Engineer: The binder covers a surface of small ubiquitin-related modifier (SUMO) where a beta strand runs alongside a helix.

The target sequence is: MSLSDFHSYKMEMGIHFKVKMTTPLKKLKKSYCQRQGVPVNSLRFLFEGQRIADNHTPEELGMEEEDVIEVYQEQIGGHSTV

The starting antibody Fv is: VH: QVQLQESGPGLVKPSETLSLTCTVSGFSVSDSILHWVRQAPGKGLEWLGVILDEDIISYNTPFTSRLTISVDTSKNQFSLKLSSVTAADTAVYYCAREIDKSLAHWGQGTLVTVSS VL: EIVLTQSPDFQSVTPKEKVTITCRASQSVGSYLHWYQQKPDQSPKLLIKHASTLHSGIPSRFSGSGSGTDFTLTINSLEAEDAATYYCQQSDSLRLTFGQGTKLEIK

In silico complex, binder last:
């Protein structure tokens, strides 16, 4: 674990993000969507089956090192492509 | 006008931490998507990781337990630490700036040798 | 992980000839495929972005084509200074990957 306020989280597709425990997860959602070339509202982000709201932080959700954030298209049955 | 320059020790002992700094000019680290890429002697290019918007960093999967990437906005610097190095980590290390999803600007590279 | 496989690994070519290098992706990357040139002891230099867009300052003898999984870099009249190693790279995935490289030498 880093000595800073950052923890590592896994996203779908096997990529890891280090995110500060107090950072609003809107920032992570925006960064991820921007990198995927998709609108921020086109994907939904889940932690332990619960939708992550924009104002949630890893600290508030009780997230720990190596926790998984799942990412899905808002529409059922498809994968997003860029 | 845009410049990136890697710096750090050229020789690191096995099991120690490799530490590099990329100093940039002509743009701000805080407004930029910046990558570390390395190349072992005689080998191809290997992506290590990226700093995205501000406090969001992403690593290539093999490096998640050993790699730390950070920024110092006051010095306009982008840094890498790779712990527990072995001879396999001997490489030229590059910092690079992403523009429009491609790596448009590169530093000159710095060779780091891991040797007893 | 998206694997990029270049062909050929090595080619010795005569000046003024046309050179073609291919890159095949293990899954579709759309148009997010880029080409770099690396001369000995130099850093990589962006040639072609988004499959076919020539980067600023790159000679027009370089061109790129393709989409999805099959991509081609073409040098339409090889110059001596084009002796280098060429890499394809995809950015469709958050995890960036490079092809293994194609080394061109001048006869």
């Amino acid at each position: 674990m880093s000595l800073s306020d950052f923890h590592s989280y896994k996203m779908e597709m096997g990529i890891h993000f280090k995110v500060k425990m107090t950072t609003p997860l809107k920032k992570l959602k925006k960064s991820y969507c921007q990198r995927q070339g998709v609108p921020v509202n086109s994907l939904r982000f889940l932690f332990e089956g619960q939708r992550i709201a924009d104002n949630h932080t890893p600290e508030e959700l009780g997230m720990e090192e190596e926790d998984v954030i799942e990412v899905y298209q808002e529409q059922i049955g498809g994968h997003s492509t860029v | 006008q845009v410049q990136l320059q890697e710096s750090g020790p050229g020789l690191v002992k096995p099991s120690e931490t490799l530490s590099l700094t990329c100093t940039v000019s002509g743009f701000s680290v805080s407004d930029s998507i910046l990558h570390w890429v390395r190349q072992a002697p005689g080998k191809g290019l290997e992506w290590l990781g990226v700093i995205l918007d501000e406090d969001i960093i992403s690593y290539n999967t093999p490096f998640t337990s050993r790699l730390t990437i950070s920024v110092d906005t006051s010095k306009n610097q982008f840094s890498l630490k790779l712990s527990s190095v072995t001879a396999a980590d001997t490489a030229v290390y590059y910092c690079a700036r992403e523009i429009d999803k491609s790596l448009a600007h590169w530093g000159q590279g710095t060779l780091v040798t891991v040797s007893s | 992980e998206i694997v990029l496989t270049q062909s050929p690994d090595f080619q010795s070519v005569t000046p003024k000839e046309k050179v073609t290098i291919t890159c095949r992706a293990s899954q579709s990357v759309g148009s997010y495929l880029h080409w770099y040139q690396q001369k000995p002891d130099q850093s990589p230099k962006l040639l072609i972005k988004h499959a076919s867009t020539l980067h600023s300052g790159i000679p027009s003898r370089f061109s790129g084509s393709g989409s999805g999984t099959d991509f081609t870099l073409t040098i339409n009249s090889l110059e001596a200074e084009d002796a280098a190693t060429y890499y394809c790279q995809q950015s469709d995935s958050l995890r960036l990957t490079f092809g293994q490289g194609t080394k061109l030498e001048i006869k």

Analyst: That surface mixes hydrophobic side chains with lysine and arginine. All structures and binding effects here are computed, not measured, and may be mistaken. H: and L: mark the binder's heavy and light chains, and target residues have no prefix. Numbering is sequential along each chain.

Engineer: Each design builds on the best so far, the reference. What does H:I56→V do in CDR-H2?

Analyst: It is predicted to stabilize the complex and becomes the reference. Valine, one carbon smaller, keeps isoleucine's contacts with F17, K27 and L28 and trades V19 for S31. H:D55 gains a salt bridge to K20, and new hydrogen bonds reach K18 and R35, so the smaller residue may let the binder settle better.

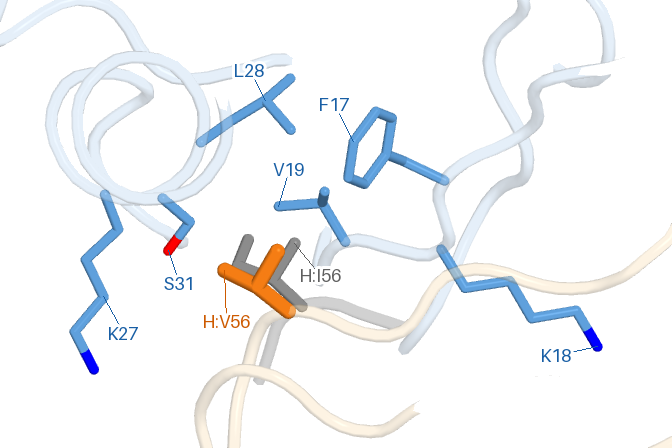
H:I56→V is shown with the old side chain gray, the new one orange, and target residues including F17, L28 and S31 blue. Only one of the repeated predictions is pictured each time, with dashes for its possible hydrogen bonds; some don't hold up in repeat predictions, and the text doesn't count them.

Engineer: What about H:S58→R?

Analyst: This is predicted to destabilize the complex severely. Serine lies against F17 and hydrogen-bonds to the H16 backbone. The arginine design has no reliable pose, so I can only infer that a long, charged side chain fits poorly so near the strand.

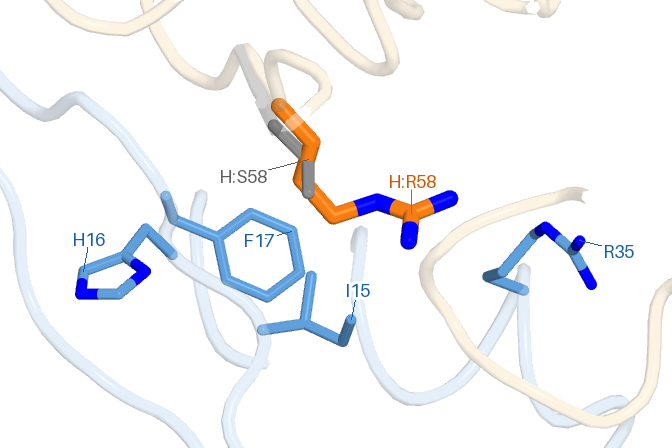
H:S58→R is shown with target H16 and F17.

Engineer: And H:I57→E/L:D92→N?

Analyst: The pair is predicted to destabilize the complex. Glutamate keeps isoleucine's backbone hydrogen bond with K18, but H:Y59 loses its own with H16, which suggests disturbed pairing along the strand. The light-chain residue only grazes Q36 before and after. Neither substitution can be blamed separately.

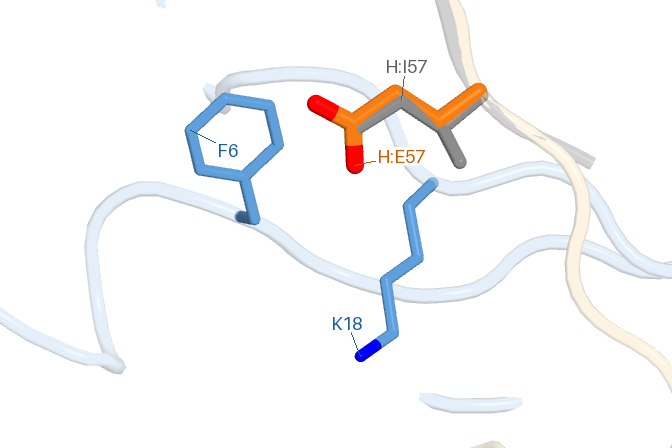
H:I57→E is shown with target F6 and K18.

Engineer: How does H:E98→Q fare in CDR-H3?

Analyst: A large destabilization is predicted. Glutamate rests against R35 on the helix and forms a salt bridge with it. Glutamine is similar in size but neutral, so the lost charge is the likely cause, though its own contacts are uncertain.

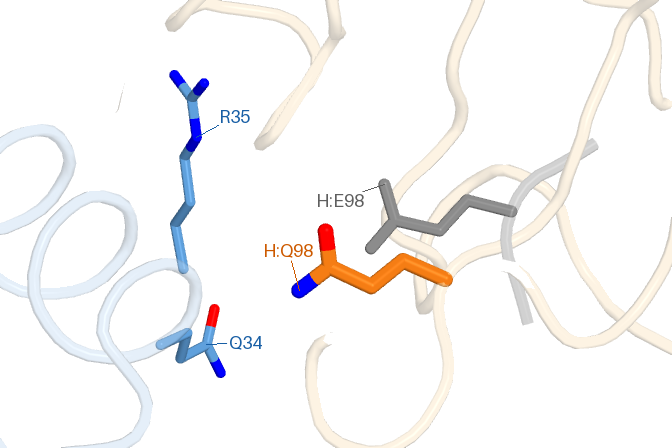
H:E98→Q is shown with target Q34 and R35.

Engineer: What happens with H:L52→A?

Analyst: It is predicted to destabilize the complex strongly. This CDR-H2 leucine leans on S31, and alanine may be too short to cover that part of the helix. There is no trustworthy pose to confirm that.

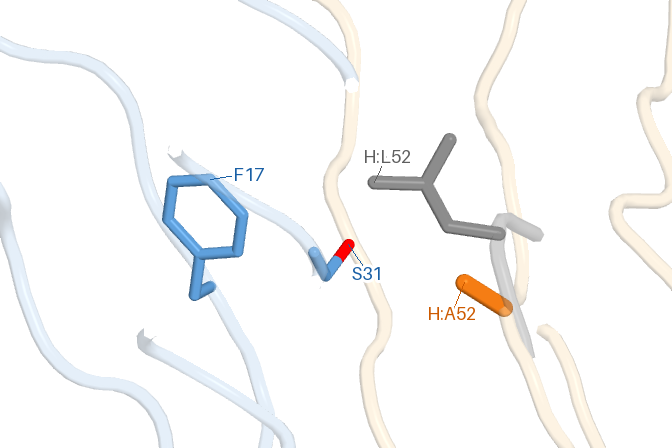
H:L52→A is shown with target F17 and S31.

Engineer: And H:L52→D/L:R95→K?

Analyst: Together they are predicted to destabilize the complex. Aspartate replaces leucine's packing on S31 with a hydrogen bond, while lysine loses arginine's faint contact with G14 and I15. H:E54 gains a salt bridge to K30, but H:D53 and H:D55 lose theirs to K27, and H:D55 also loses the one to K20. Those losses may outweigh the gains.

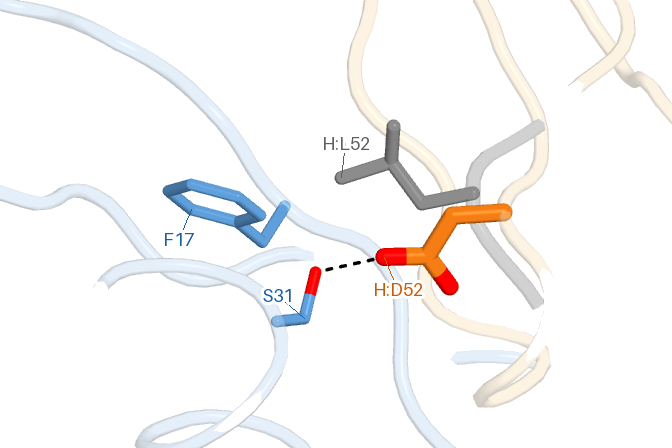
H:L52→D is shown with target F17 and S31.

Engineer: What comes of H:S58→A/H:E98→D?

Analyst: This design is predicted to stabilize the complex, and both substitutions join the reference. Alanine gives up the hydrogen bond to H16 but stays against F17. The shorter aspartate keeps the R35 salt bridge without glutamate's packing. Framework residues H:W47 and H:T61 gain contacts with I15 and G14 respectively, while L:S91 loses a hydrogen bond to R35. A closer fit along the strand could explain the gain, but the credit belongs to the pair.

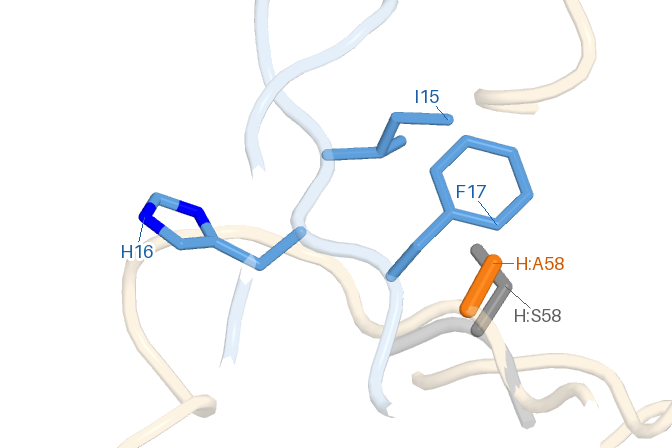
H:S58→A is shown with target I15, H16 and F17.

Engineer: What does H:I57→D do?

Analyst: The complex is predicted to be destabilized. In this reference, isoleucine touches F6 as well as bonding to the K18 backbone. Aspartate keeps only the bond. Losing the hydrophobic contact probably costs more than the neighbors' new packing on K27 and S31 returns.

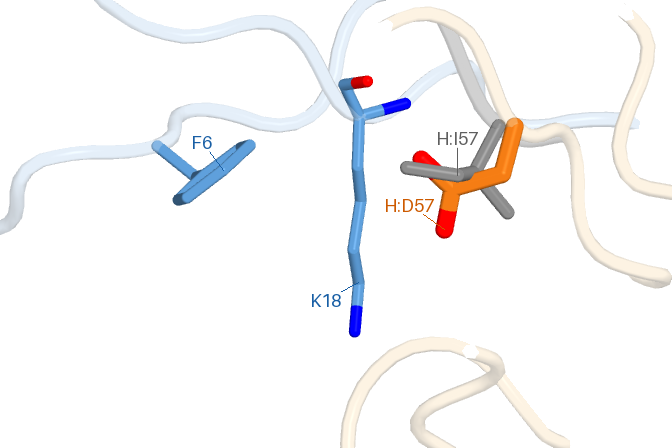
H:I57→D is shown with target F6 and K18.

Engineer: And H:K101→Y, in CDR-H3?

Analyst: It is predicted to destabilize the complex. Lysine lies against R35, despite their like charges, and hydrogen-bonds to the Q36 backbone. Tyrosine also touches R35 and bonds instead to the backbone of R35 and G37. However, H:I33 and H:L52 both lose contact with R35, so the ring may upset the packing around that arginine.

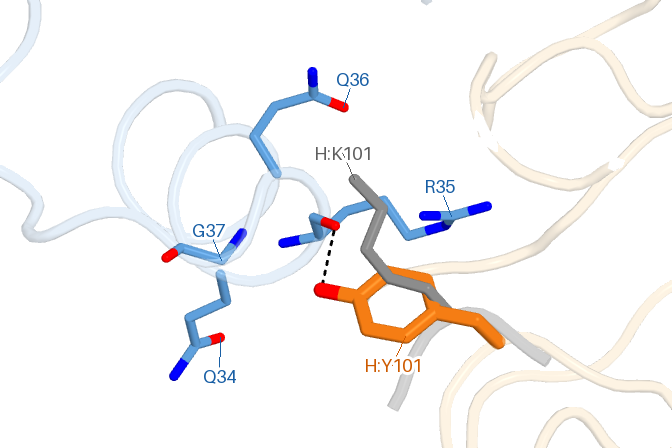
H:K101→Y is shown with target R35, Q36 and G37.

Engineer: How about H:I57→Y/L:S93→K?

Analyst: Destabilization is predicted. Tyrosine preserves the F6 and K18 contacts, whereas lysine in CDR-L3 exchanges serine's hydrogen bond to E12 for a glancing touch, with no salt bridge. H:I33 also loses R35, and H:T64 its bond to K18. Either substitution could be responsible.

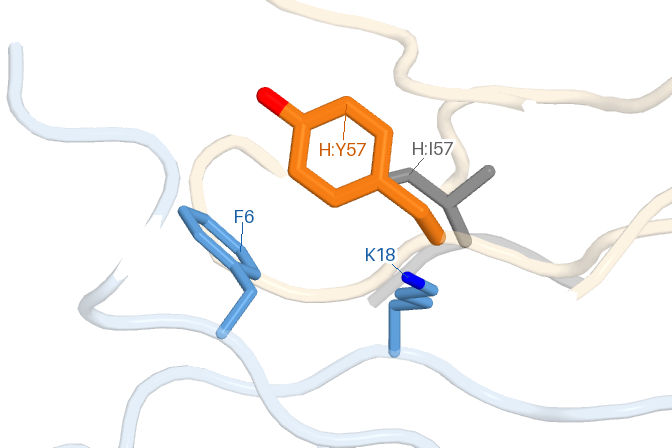
H:I57→Y is shown with target F6 and K18.

Engineer: What is the effect of H:I33→F in CDR-H1?

Analyst: It is predicted to stabilize the complex and is carried into the reference. Isoleucine touches only R35, while phenylalanine spans Q34 and R35, so broader coverage of the helix plausibly helps. CDR-H2 adjusts too: H:L52 trades S31 for F17, H:D53 meets K27, and H:D55 gains a backbone hydrogen bond with K20.

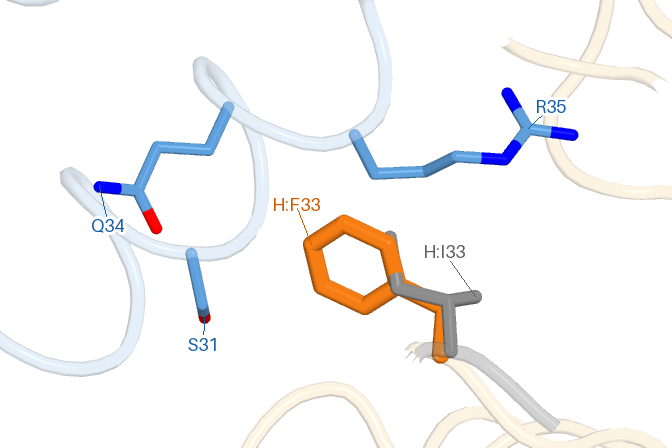
H:I33→F is shown with target S31, Q34 and R35.

Engineer: And the charge reversal H:K101→E?

Analyst: That is predicted to destabilize the complex. Glutamate turns the like-charge pairing with R35 into a salt bridge, but gives up lysine's packing and hydrogen bond at Q36. H:D53 loses K27, and L:L94 loses I15. With H:D98 already paired to R35, a second acid may add too little to compensate.

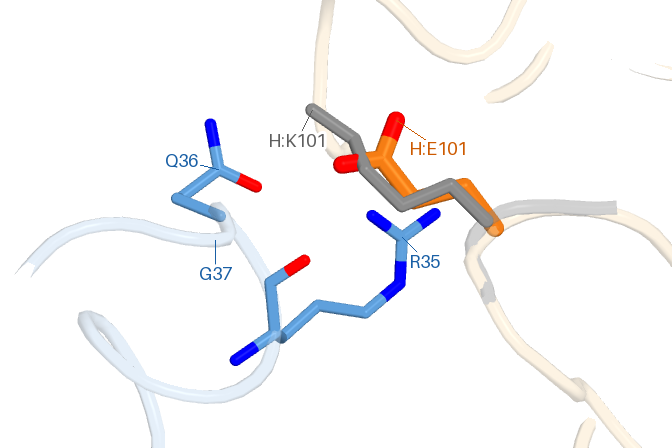
H:K101→E is shown with target R35 and Q36.

Engineer: What about H:I57→A/H:D98→E?

Analyst: The combination is predicted to destabilize the complex. Alanine holds the K18 backbone bond but no longer reaches F6. Glutamate keeps the R35 salt bridge and regains packing there, while H:D55 lets go of K20. Weaker CDR-H2 contacts are a plausible cause, although the two effects are not separated.

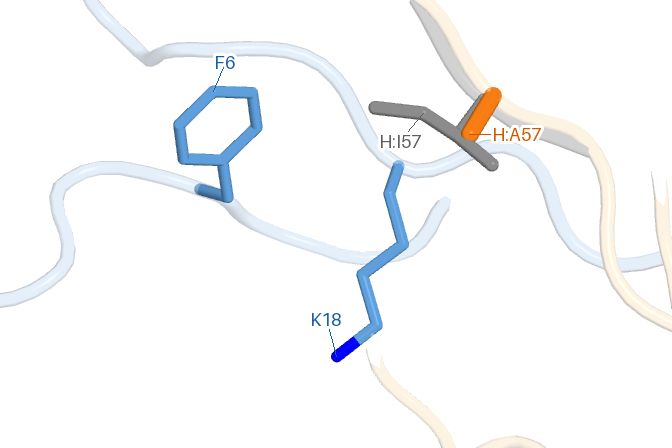
H:I57→A is shown with target F6 and K18.

Engineer: How does L:R95→N do?

Analyst: The prediction is a destabilized complex. Arginine now lies against G14 and I15, which the shorter asparagine merely brushes. L:S93 and L:L94 lose their hydrogen bonds to E12, and H:I57 loses F6. Arginine's reach may help hold CDR-L3 in place.

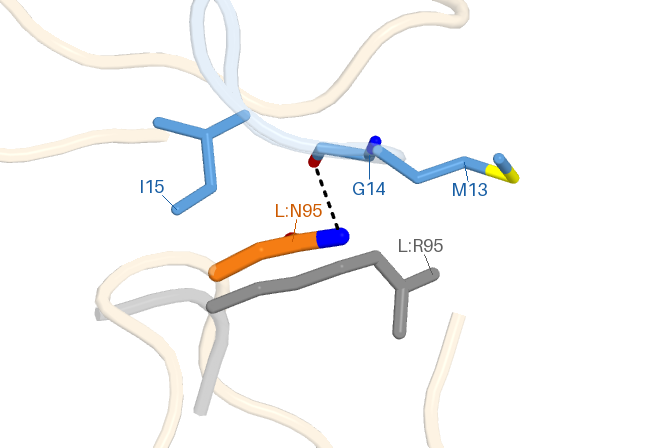
L:R95→N is shown with target G14 and I15.

Engineer: And H:D53→W/L:L94→E?

Analyst: They are predicted to destabilize the complex greatly, and the design cannot be placed with confidence. In the reference, H:D53 touches K27, while L:L94 nestles among I15, F17, Y32 and R35. Burying a charge in that largely hydrophobic pocket is probably costly, but the bulky tryptophan could also contribute.

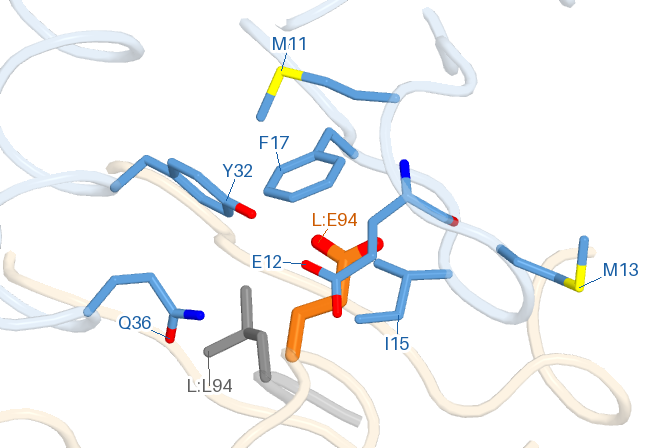
L:L94→E is laid onto the earlier design's pose, with target I15, F17 and Y32.

Engineer: What does H:L52→S give?

Analyst: It is predicted to destabilize the complex sharply. Leucine's packing against F17 and R35 gives way to a hydrogen bond with S31. H:V56 loses V19 and L:D92 its bond to Q36, though H:D55 gains a salt bridge to K20. A small polar group seems a poor replacement for hydrophobic bulk here.

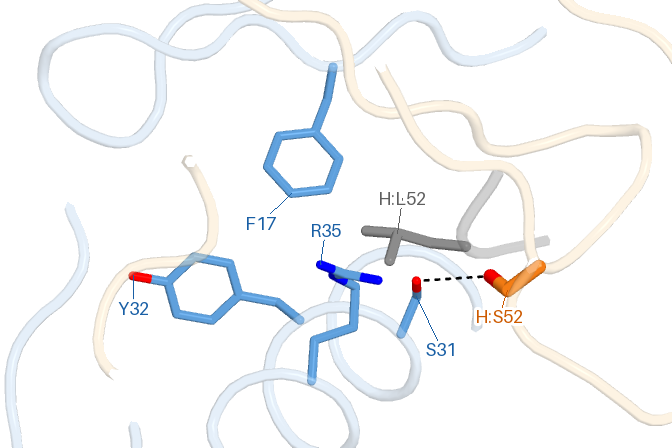
H:L52→S is shown with target F17, S31 and R35.

Engineer: And H:I57→E by itself?

Analyst: Alone, it is predicted to destabilize the complex. The K18 backbone bond survives, but the F6 contact disappears and H:V56 loses V19. As with aspartate, an acid appears unable to replace isoleucine's nonpolar packing.

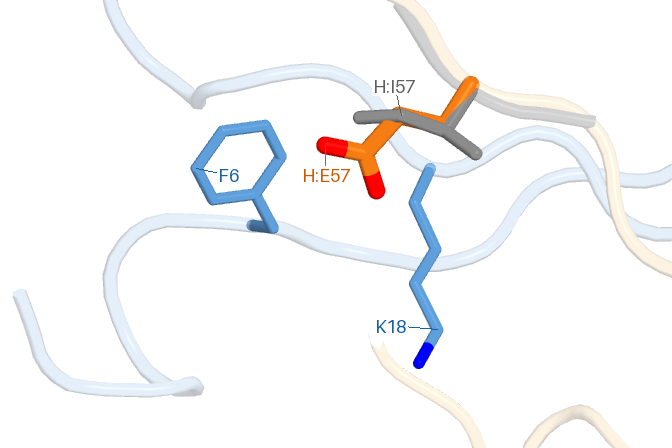
H:I57→E is shown with target F6 and K18.

Engineer: Which design is best overall?

Analyst: The one carrying H:I33→F/H:I56→V/H:S58→A/H:E98→D. It is predicted to stabilize the complex greatly relative to the start, and its interface is modelled with confidence.

Its sequence is: VH: QVQLQESGPGLVKPSETLSLTCTVSGFSVSDSFLHWVRQAPGKGLEWLGVILDEDVIAYNTPFTSRLTISVDTSKNQFSLKLSSVTAADTAVYYCARDIDKSLAHWGQGTLVTVSS VL: EIVLTQSPDFQSVTPKEKVTITCRASQSVGSYLHWYQQKPDQSPKLLIKHASTLHSGIPSRFSGSGSGTDFTLTINSLEAEDAATYYCQQSDSLRLTFGQGTKLEIK

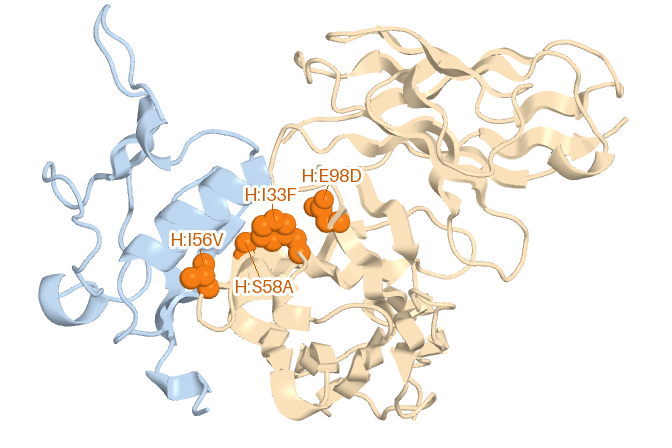
The whole final complex is shown with the target pale blue, the binder pale orange, and side chains that differ from the start as orange spheres.

Engineer: So what does this target want from a binder?

Analyst: The predictions favor backbone pairing along the target strand, from H:D55, H:I57, H:Y59 and H:T61 to K20, K18, H16 and G14. Nonpolar side chains support it: valine at H:56 against V19 and L28, isoleucine at H:57 against F6, and, around F17, a small residue at H:58 with leucines at H:52 and L:94.

On the helix, they favor surrounding R35 with an aromatic ring at H:33 and an acid at H:98, while lysine at H:101 reaches Q36. In CDR-L3, they favor keeping L:S93 by E12 and L:R95 against G14 and I15.

They argue against neutralizing H:98, putting arginine at H:58, making H:52 small or polar, or placing an acid at H:57. Charge at L:94 is suspect too, though it appears only in a paired substitution. In these models, a new hydrogen bond or salt bridge often fails to repay the packing lost in making it.